# Side-chain choices in a minibinder against a bacterial kinase

This site on a kinase from Pseudomonadota mixes acidic side chains, exposed loop backbone and hydrophobic patches. A binder must cover the greasy parts while compensating polar groups for the water they lose.

Target sequence: MPTAHLIHGYIGAGKTTFARRLERKLPAIRFSHGEWMARLYGDDPPVDQFQEFHDRVSKLIETHWTRCVELGLDVVLDLGFWSRTQRSQTRATAVALGASARLYRLECPDDEAWRRVERLNLYLDGSLHIVRHTFDALKSRFEPLGDDEERIEVEL

Starting minibinder: PETALEYYREIKSSDLPEDVKEKIVRVAERQAKIFLHLTGGEGFSPVSKLASSADDPLLAILEAFEENPEKFSVALGALKGVLKEELEEARRQ

Folding the sequences together gives this model.
Amino acid sequence: MPTAHLIHGYIGAGKTTFARRLERKLPAIRFSHGEWMARLYGDDPPVDQFQEFHDRVSKLIETHWTRCVELGLDVVLDLGFWSRTQRSQTRATAVALGASARLYRLECPDDEAWRRVERLNLYLDGSLHIVRHTFDALKSRFEPLGDDEERIEVEL
Amino acid sequence: PETALEYYREIKSSDLPEDVKEKIVRVAERQAKIFLHLTGGEGFSPVSKLASSADDPLLAILEAFEENPEKFSVALGALKGVLKEELEEARRQ
């Protein structure tokens, strides 16, 4: 029975680093929305096409990760998972395909997470240019795990 | 200025050098894209479509957010903060 591995954490928490480690440890295929965006459309796609590109990548990733699960492969999903709705829908999809779902929580102090973001901003290579105002503001869109959401605590 | 849109219009109408204005716009546009990417709700789809046909995509986005401020208050607050800070920094130089 394959497992879908769901990676949950805020900006700068180390989700992609952990997702890569998990992929190397398992026979699994990793899907990263940010990586696919960067590879297909670059680091700074035009604002007027961004939603279209985002939606294309999301649809392609879903098509492929669900097919991997049907074939009996584990998948590592680095897709944000900020929203409780996204987490429960993805878990339900995996279960409907005959897989289990495992949720990983990456927790990182805000100061450390911000320092990682700052470092990426300096290098401008494959990452979003997030300013401090945006980093702080997006916290209101981050839905922490509920007490009823079984998780594995991850330390990096 | 009190809103993100008012700061944007002040920047555009200012006597700052054009390359400074373009830099401020690029910073603000990247923040808007981050919000589009990370909040991906259907409310953003109409806003993104408006921007795709606009001569000034950031202006179109700001105007659309201001038409529904309850839905976009977080994005508007962040964009206001960015535009205000960039304008103040540009004027100190």
């Amino acid at each position: 029975m394959p497992t879908a591995h769901l990676i949950h954490g805020y900006i700068g928490a180390g989700k992609t680093t952990f997702a890569r480690r998990l992929e190397r440890k398992l026979p699994a295929i990793r899907f990263s929305h940010g990586e696919w965006m960067a590879r297909l459309y670059g680091d700074d796609p035009p604002v007027d096409q961004f939603q279209e590109f985002h939606d294309r990548v999301s649809k392609l990733i879903e098509t492929h990760w669900t097919r991997c699960v049907e074939l009996g492969l584990d998948v590592v999903l680095d897709l944000g998972f900020w929203s409780r709705t996204q987490r429960s829908q993805t878990r339900a999809t995996a279960v409907a395909l005959g897989a289990s779902a495992r949720l990983y929580r990456l927790e990182c102090p805000d100061d450390e997470a911000w320092r990682r973001v700052e470092r990426l901003n300096l290098y401008l290579d494959g990452s979003l240019h997030i300013v401090r105002h945006t980093f702080d503001a997006l916290k209101s869109r981050f839905e922490p795990l509920g007490d009823d959401e079984e998780r594995i605590e991850v330390e990096l | 200025p009190e809103t993100a849109l008012e700061y944007y219009r002040e920047i555009k109408s200012s006597d700052l050098p054009e390359d400074v204005k373009e830099k401020i716009v690029r910073v603000a546009e990247r923040q808007a894209k981050i919000f589009l990417h990370l909040t991906g709700g259907e409310g953003f789809s109409p806003v993104s479509k408006l921007a795709s046909s606009a001569d000034d995509p950031l202006l179109a986005i700001l105007e659309a957010f201001e038409e529904n401020p309850e839905k976009f208050s977080v994005a508007l607050g962040a964009l206001k903060g960015v535009l205000k800070e960039e304008l103040e920094e540009a004027r100190r130089q």

All structures and outcomes here come from computation, not experiment. Each variant alters the reference, the best binder so far, initially the starting design.

## Q to K at position 31, K to L at position 71

Is this pair estimated to strengthen, weaken or preserve binding?

Prediction: It weakens binding. Binder Q31, in helix 2, hydrogen-bonds to target T134 and the backbone of H129 and V131, while binder K71, in helix 5, has no steady partner. The variant cannot be placed reliably, leaving the cause open.

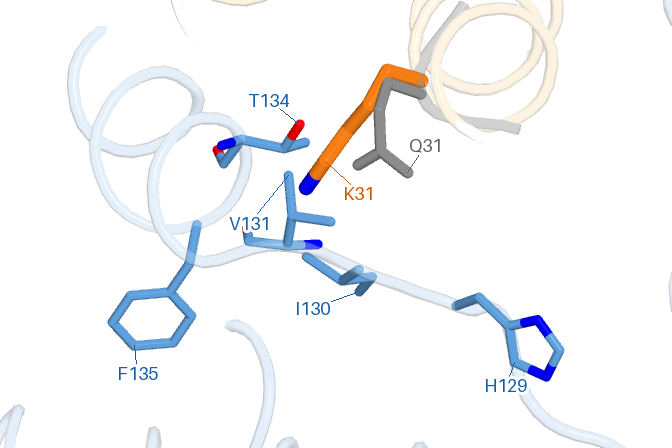
Q to K at position 31, overlaid on the reference pose near target H129, V131 and T134 (old side chain gray, new orange, target blue). Only one of the repeated predictions is pictured each time, with dashes for its possible hydrogen bonds; the description keeps to bonds found in a majority of the models.

## K to R at position 33

Before I order it, is this substitution expected to hurt binding?

Prediction: Yes, binding suffers. Binder K33, in helix 2, forms a salt bridge with target D44, hydrogen-bonds to the P45 backbone and lies against V47 and F50. Arginine's placement is uncertain, but positive charge alone seems insufficient.

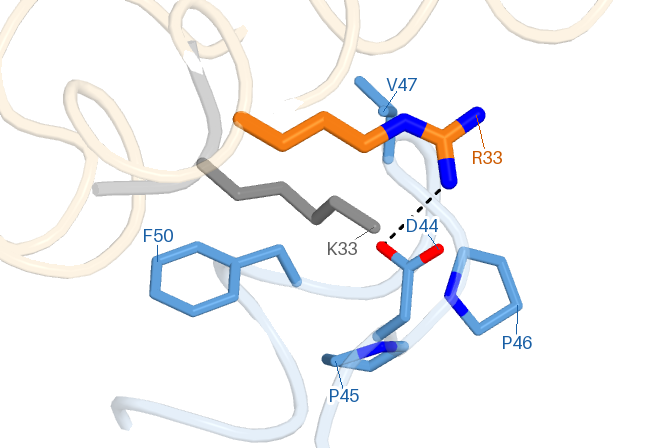
K to R at position 33, near target D44, P45, V47 and F50.

## E to M at position 29, Q to V at position 31

Going by the modelling, would I regret ordering this pair?

Prediction: Probably; binding gets worse. Binder E29, in helix 2, rests against target V47. No dependable pose emerges and the effects cannot be separated, though valine cannot supply glutamine's side-chain hydrogen bonds.

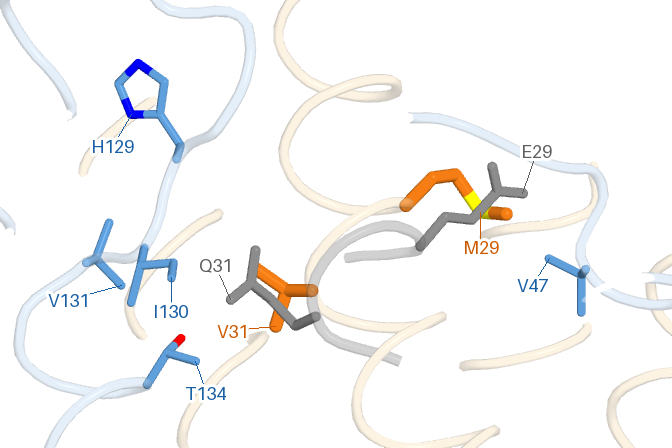
E to M at position 29 and Q to V at position 31, near target V47, V131 and T134.

## Q to R at position 31

Is this variant predicted to hold the target more tightly?

Prediction: Seemingly not; its grip loosens. Arginine may be too long for glutamine's place beside target V131, although the structure is too uncertain to confirm this.

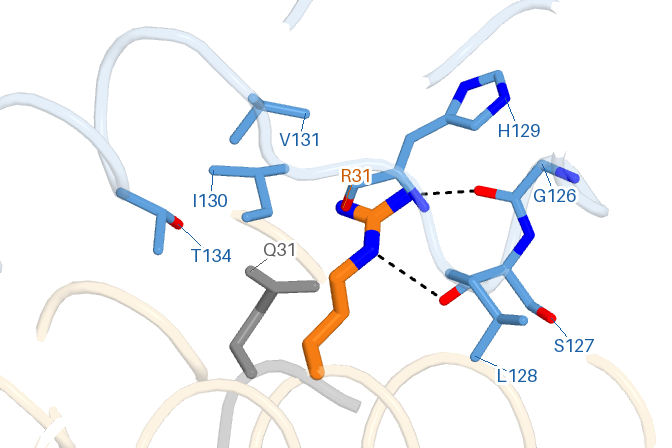
Q to R at position 31, near target H129, V131 and T134.

## A to L at position 32

What is your best estimate of leucine's effect on binding?

Prediction: It strengthens binding greatly, and this variant becomes the reference. Alanine makes no steady contact from helix 2, whereas leucine reaches target V47, plausibly burying more hydrophobic surface. Binder G40 and F44 also engage target Q51, while some other contacts lapse.

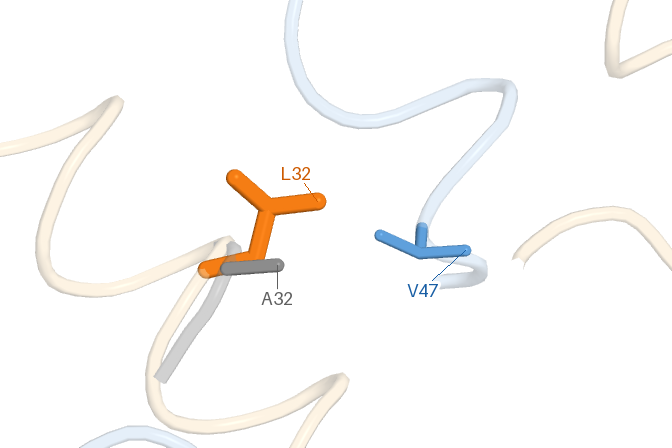
A to L at position 32, near target V47.

## E to V at position 29

Before this goes on the order sheet, is it predicted to hurt binding?

Prediction: Yes, binding suffers. Both side chains touch target V47, so the local contacts do not explain the decline. Elsewhere, binder F44 leaves target Q51, and binder G77 gains a backbone hydrogen bond to target H133.

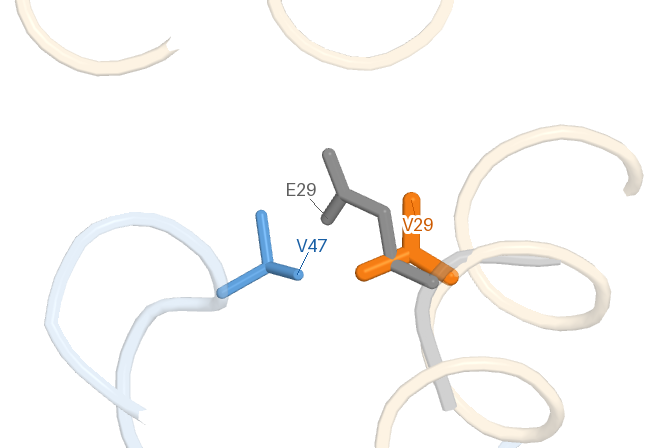
E to V at position 29, near target V47.

## L to Y at position 38, S to R at position 52

Should I expect to regret ordering these substitutions?

Prediction: No, binding improves, and both carry forward. In helix 2, tyrosine keeps leucine's contacts with target I11 and W82 and adds L138. In helix 3, arginine keeps serine's contact with target D48 and adds a salt bridge to E52. Either broader packing or charge pairing could be responsible.

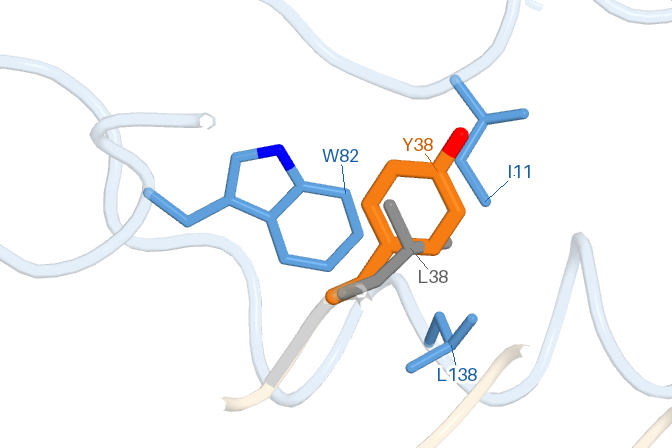
L to Y at position 38, near target I11, W82 and L138.

## Q to H at position 31

Does the modelled histidine variant hold on more tightly?

Prediction: Seemingly not; its grip loosens. Histidine touches target V131 and T134 but loses glutamine's hydrogen bonds. Its rigid ring probably cannot match the amide's geometry.

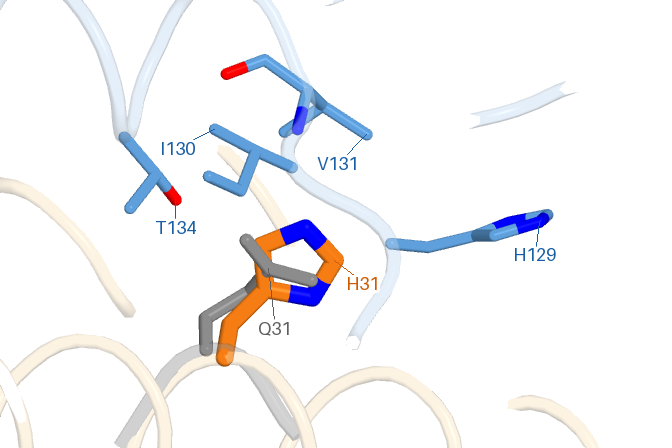
Q to H at position 31, near target H129, V131 and T134.

## L to K at position 32, K to R at position 33

By your estimate, does this pair strengthen, weaken or preserve binding?

Prediction: It weakens binding severely. Binder K32 only grazes target V47, where leucine sits snugly. Binder R33 touches target D44 but loses lysine's salt bridge, backbone hydrogen bond and hydrophobic contacts. Both substitutions may contribute.

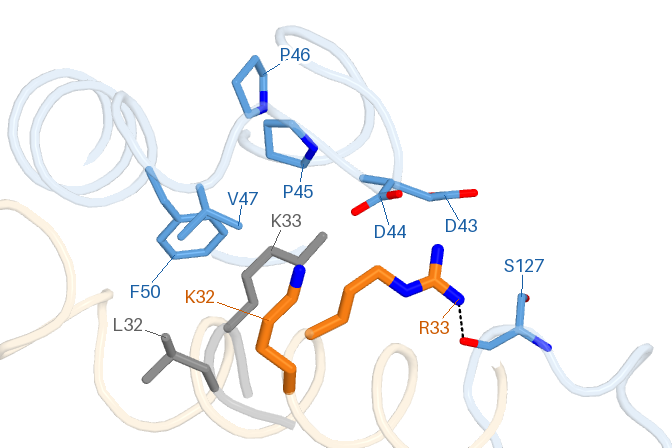
L to K at position 32 and K to R at position 33, near target D44, P45, V47 and F50.

## Q to I at position 31

Before I order isoleucine here, should I expect it to hurt binding?

Prediction: Yes, binding suffers. Isoleucine lies against target T134, but its hydrocarbon side chain cannot replace glutamine's hydrogen bonds. Neighbouring binder R30 also loses its bonds to the target backbone.

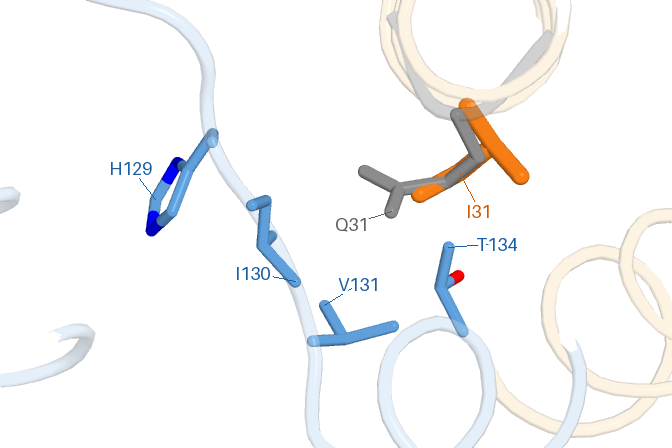
Q to I at position 31, near target V131 and T134.

## K to V at position 33, F to N at position 44

Is this a pair I'd regret, judging by computed binding?

Prediction: Probably; binding gets much worse. Valine retains contact with target V47 and F50 but lacks lysine's polar links to D44 and P45. In helix 3, asparagine scarcely reaches target Q51, which phenylalanine leans against. Neither loss is isolated here.

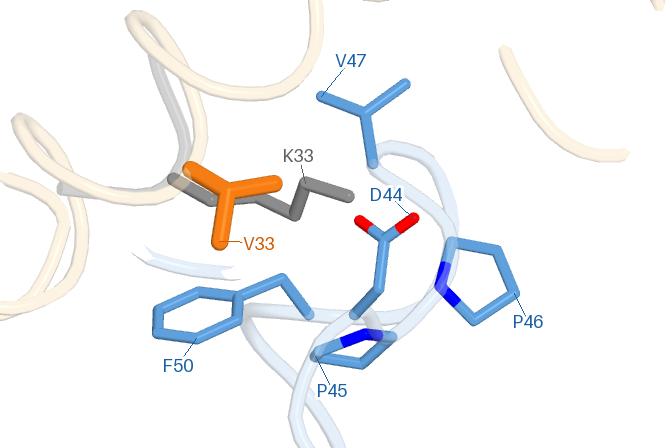
K to V at position 33, near target D44, V47 and F50.

## Q to M at position 31, G to P at position 81

Is this variant expected to grip more tightly?

Prediction: Seemingly not; its hold loosens. Methionine touches target T134 without glutamine's hydrogen bonds. Proline, like glycine, only brushes target H133, but might also strain binder helix 5.

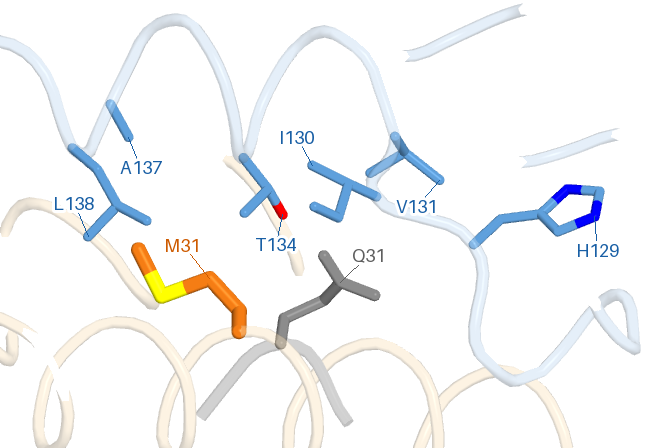
Q to M at position 31, near target V131 and T134.

## A to M at position 78

Would you estimate that methionine strengthens, weakens or preserves binding?

Prediction: It strengthens binding and joins the reference. From helix 5, alanine hardly reaches target A137, while methionine settles against T134 and A137, probably filling spare space. Binder V82 also gains contact with target H133.

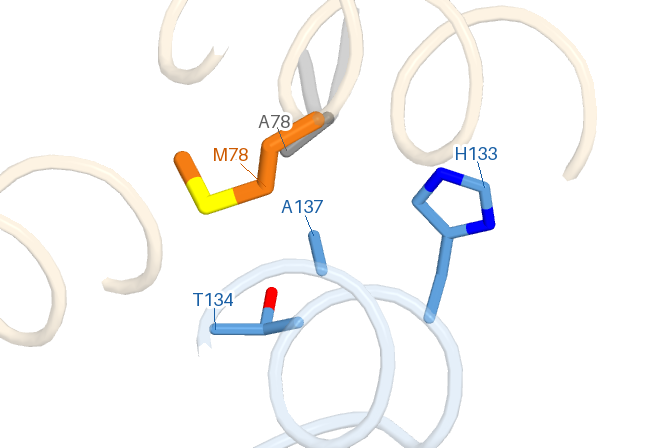
A to M at position 78, near target H133, T134 and A137.

## V to Q at position 82

Before I order this one, does it hurt predicted binding?

Prediction: No, it is essentially neutral, and valine stays. This helix 5 position trades contact with target H133 for V131, apparently an even exchange.

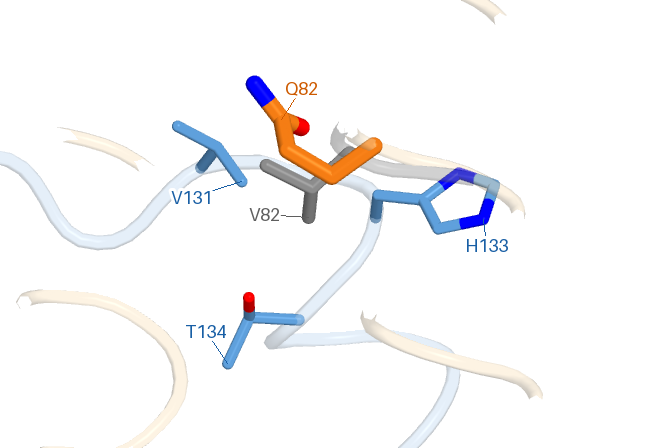
V to Q at position 82, near target V131 and H133.

## K to Y at position 33

Would the modelled binding make me regret ordering tyrosine here?

Prediction: Probably; binding gets worse. The ring rests against target P45, V47 and F50, but lysine's salt bridge and backbone hydrogen bond disappear. Packing apparently cannot replace them.

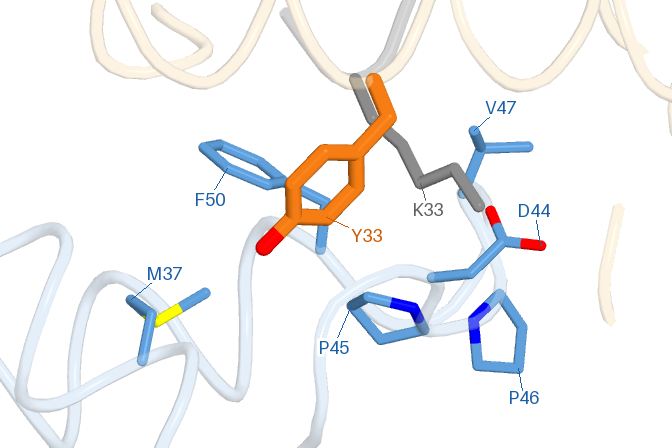
K to Y at position 33, near target D44, P45, V47 and F50.

## Y to N at position 38

Is the asparagine variant predicted to hold on more tightly?

Prediction: Seemingly not; its grip stays similar, and tyrosine is kept. Asparagine loses target L138 but still meets I11 and W82, suggesting that an aromatic ring is dispensable here.

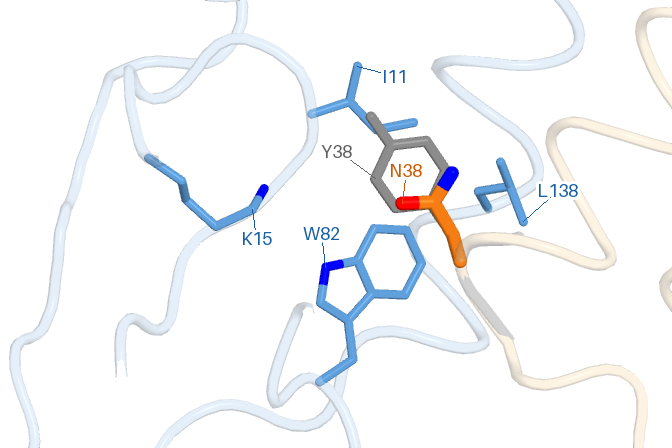
Y to N at position 38, near target I11, W82 and L138.

## What does this target want from a binder?

The best design combines A to L at position 32, L to Y at position 38, S to R at position 52 and A to M at position 78. Its predicted binding is far better than the starting design's, and its interface is confidently modelled.

Final sequence: PETALEYYREIKSSDLPEDVKEKIVRVAERQLKIFLHYTGGEGFSPVSKLARSADDPLLAILEAFEENPEKFSVALGMLKGVLKEELEEARRQ

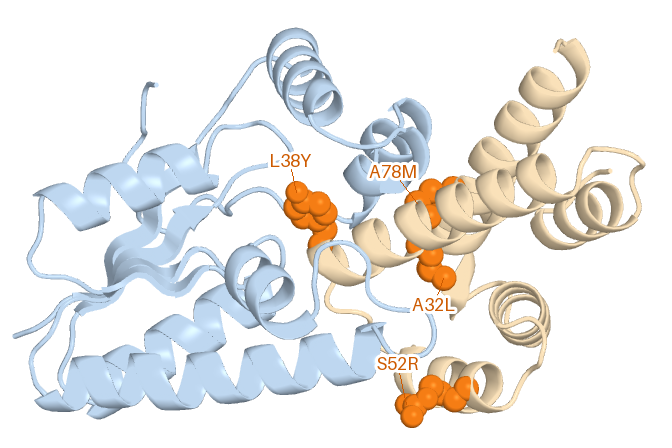
The final complex, with the target pale blue, the binder pale orange and side chains that differ from the start as orange spheres.

The predictions favor an interface carried by binder helix 2, with two precise polar anchors: glutamine at position 31 for target T134 and the nearby loop backbone, and lysine at position 33 for target D44 and P45. They also favor hydrophobic side chains with enough reach, namely leucine at position 32 for target V47 and methionine at position 78 for target T134 and A137.

Binder Y38 and R52 are favored as a pair, though position 38 tolerates asparagine, as position 82 does glutamine. The predictions argue against valine at position 29 and against replacing either polar anchor, even with a side chain of similar charge or polarity.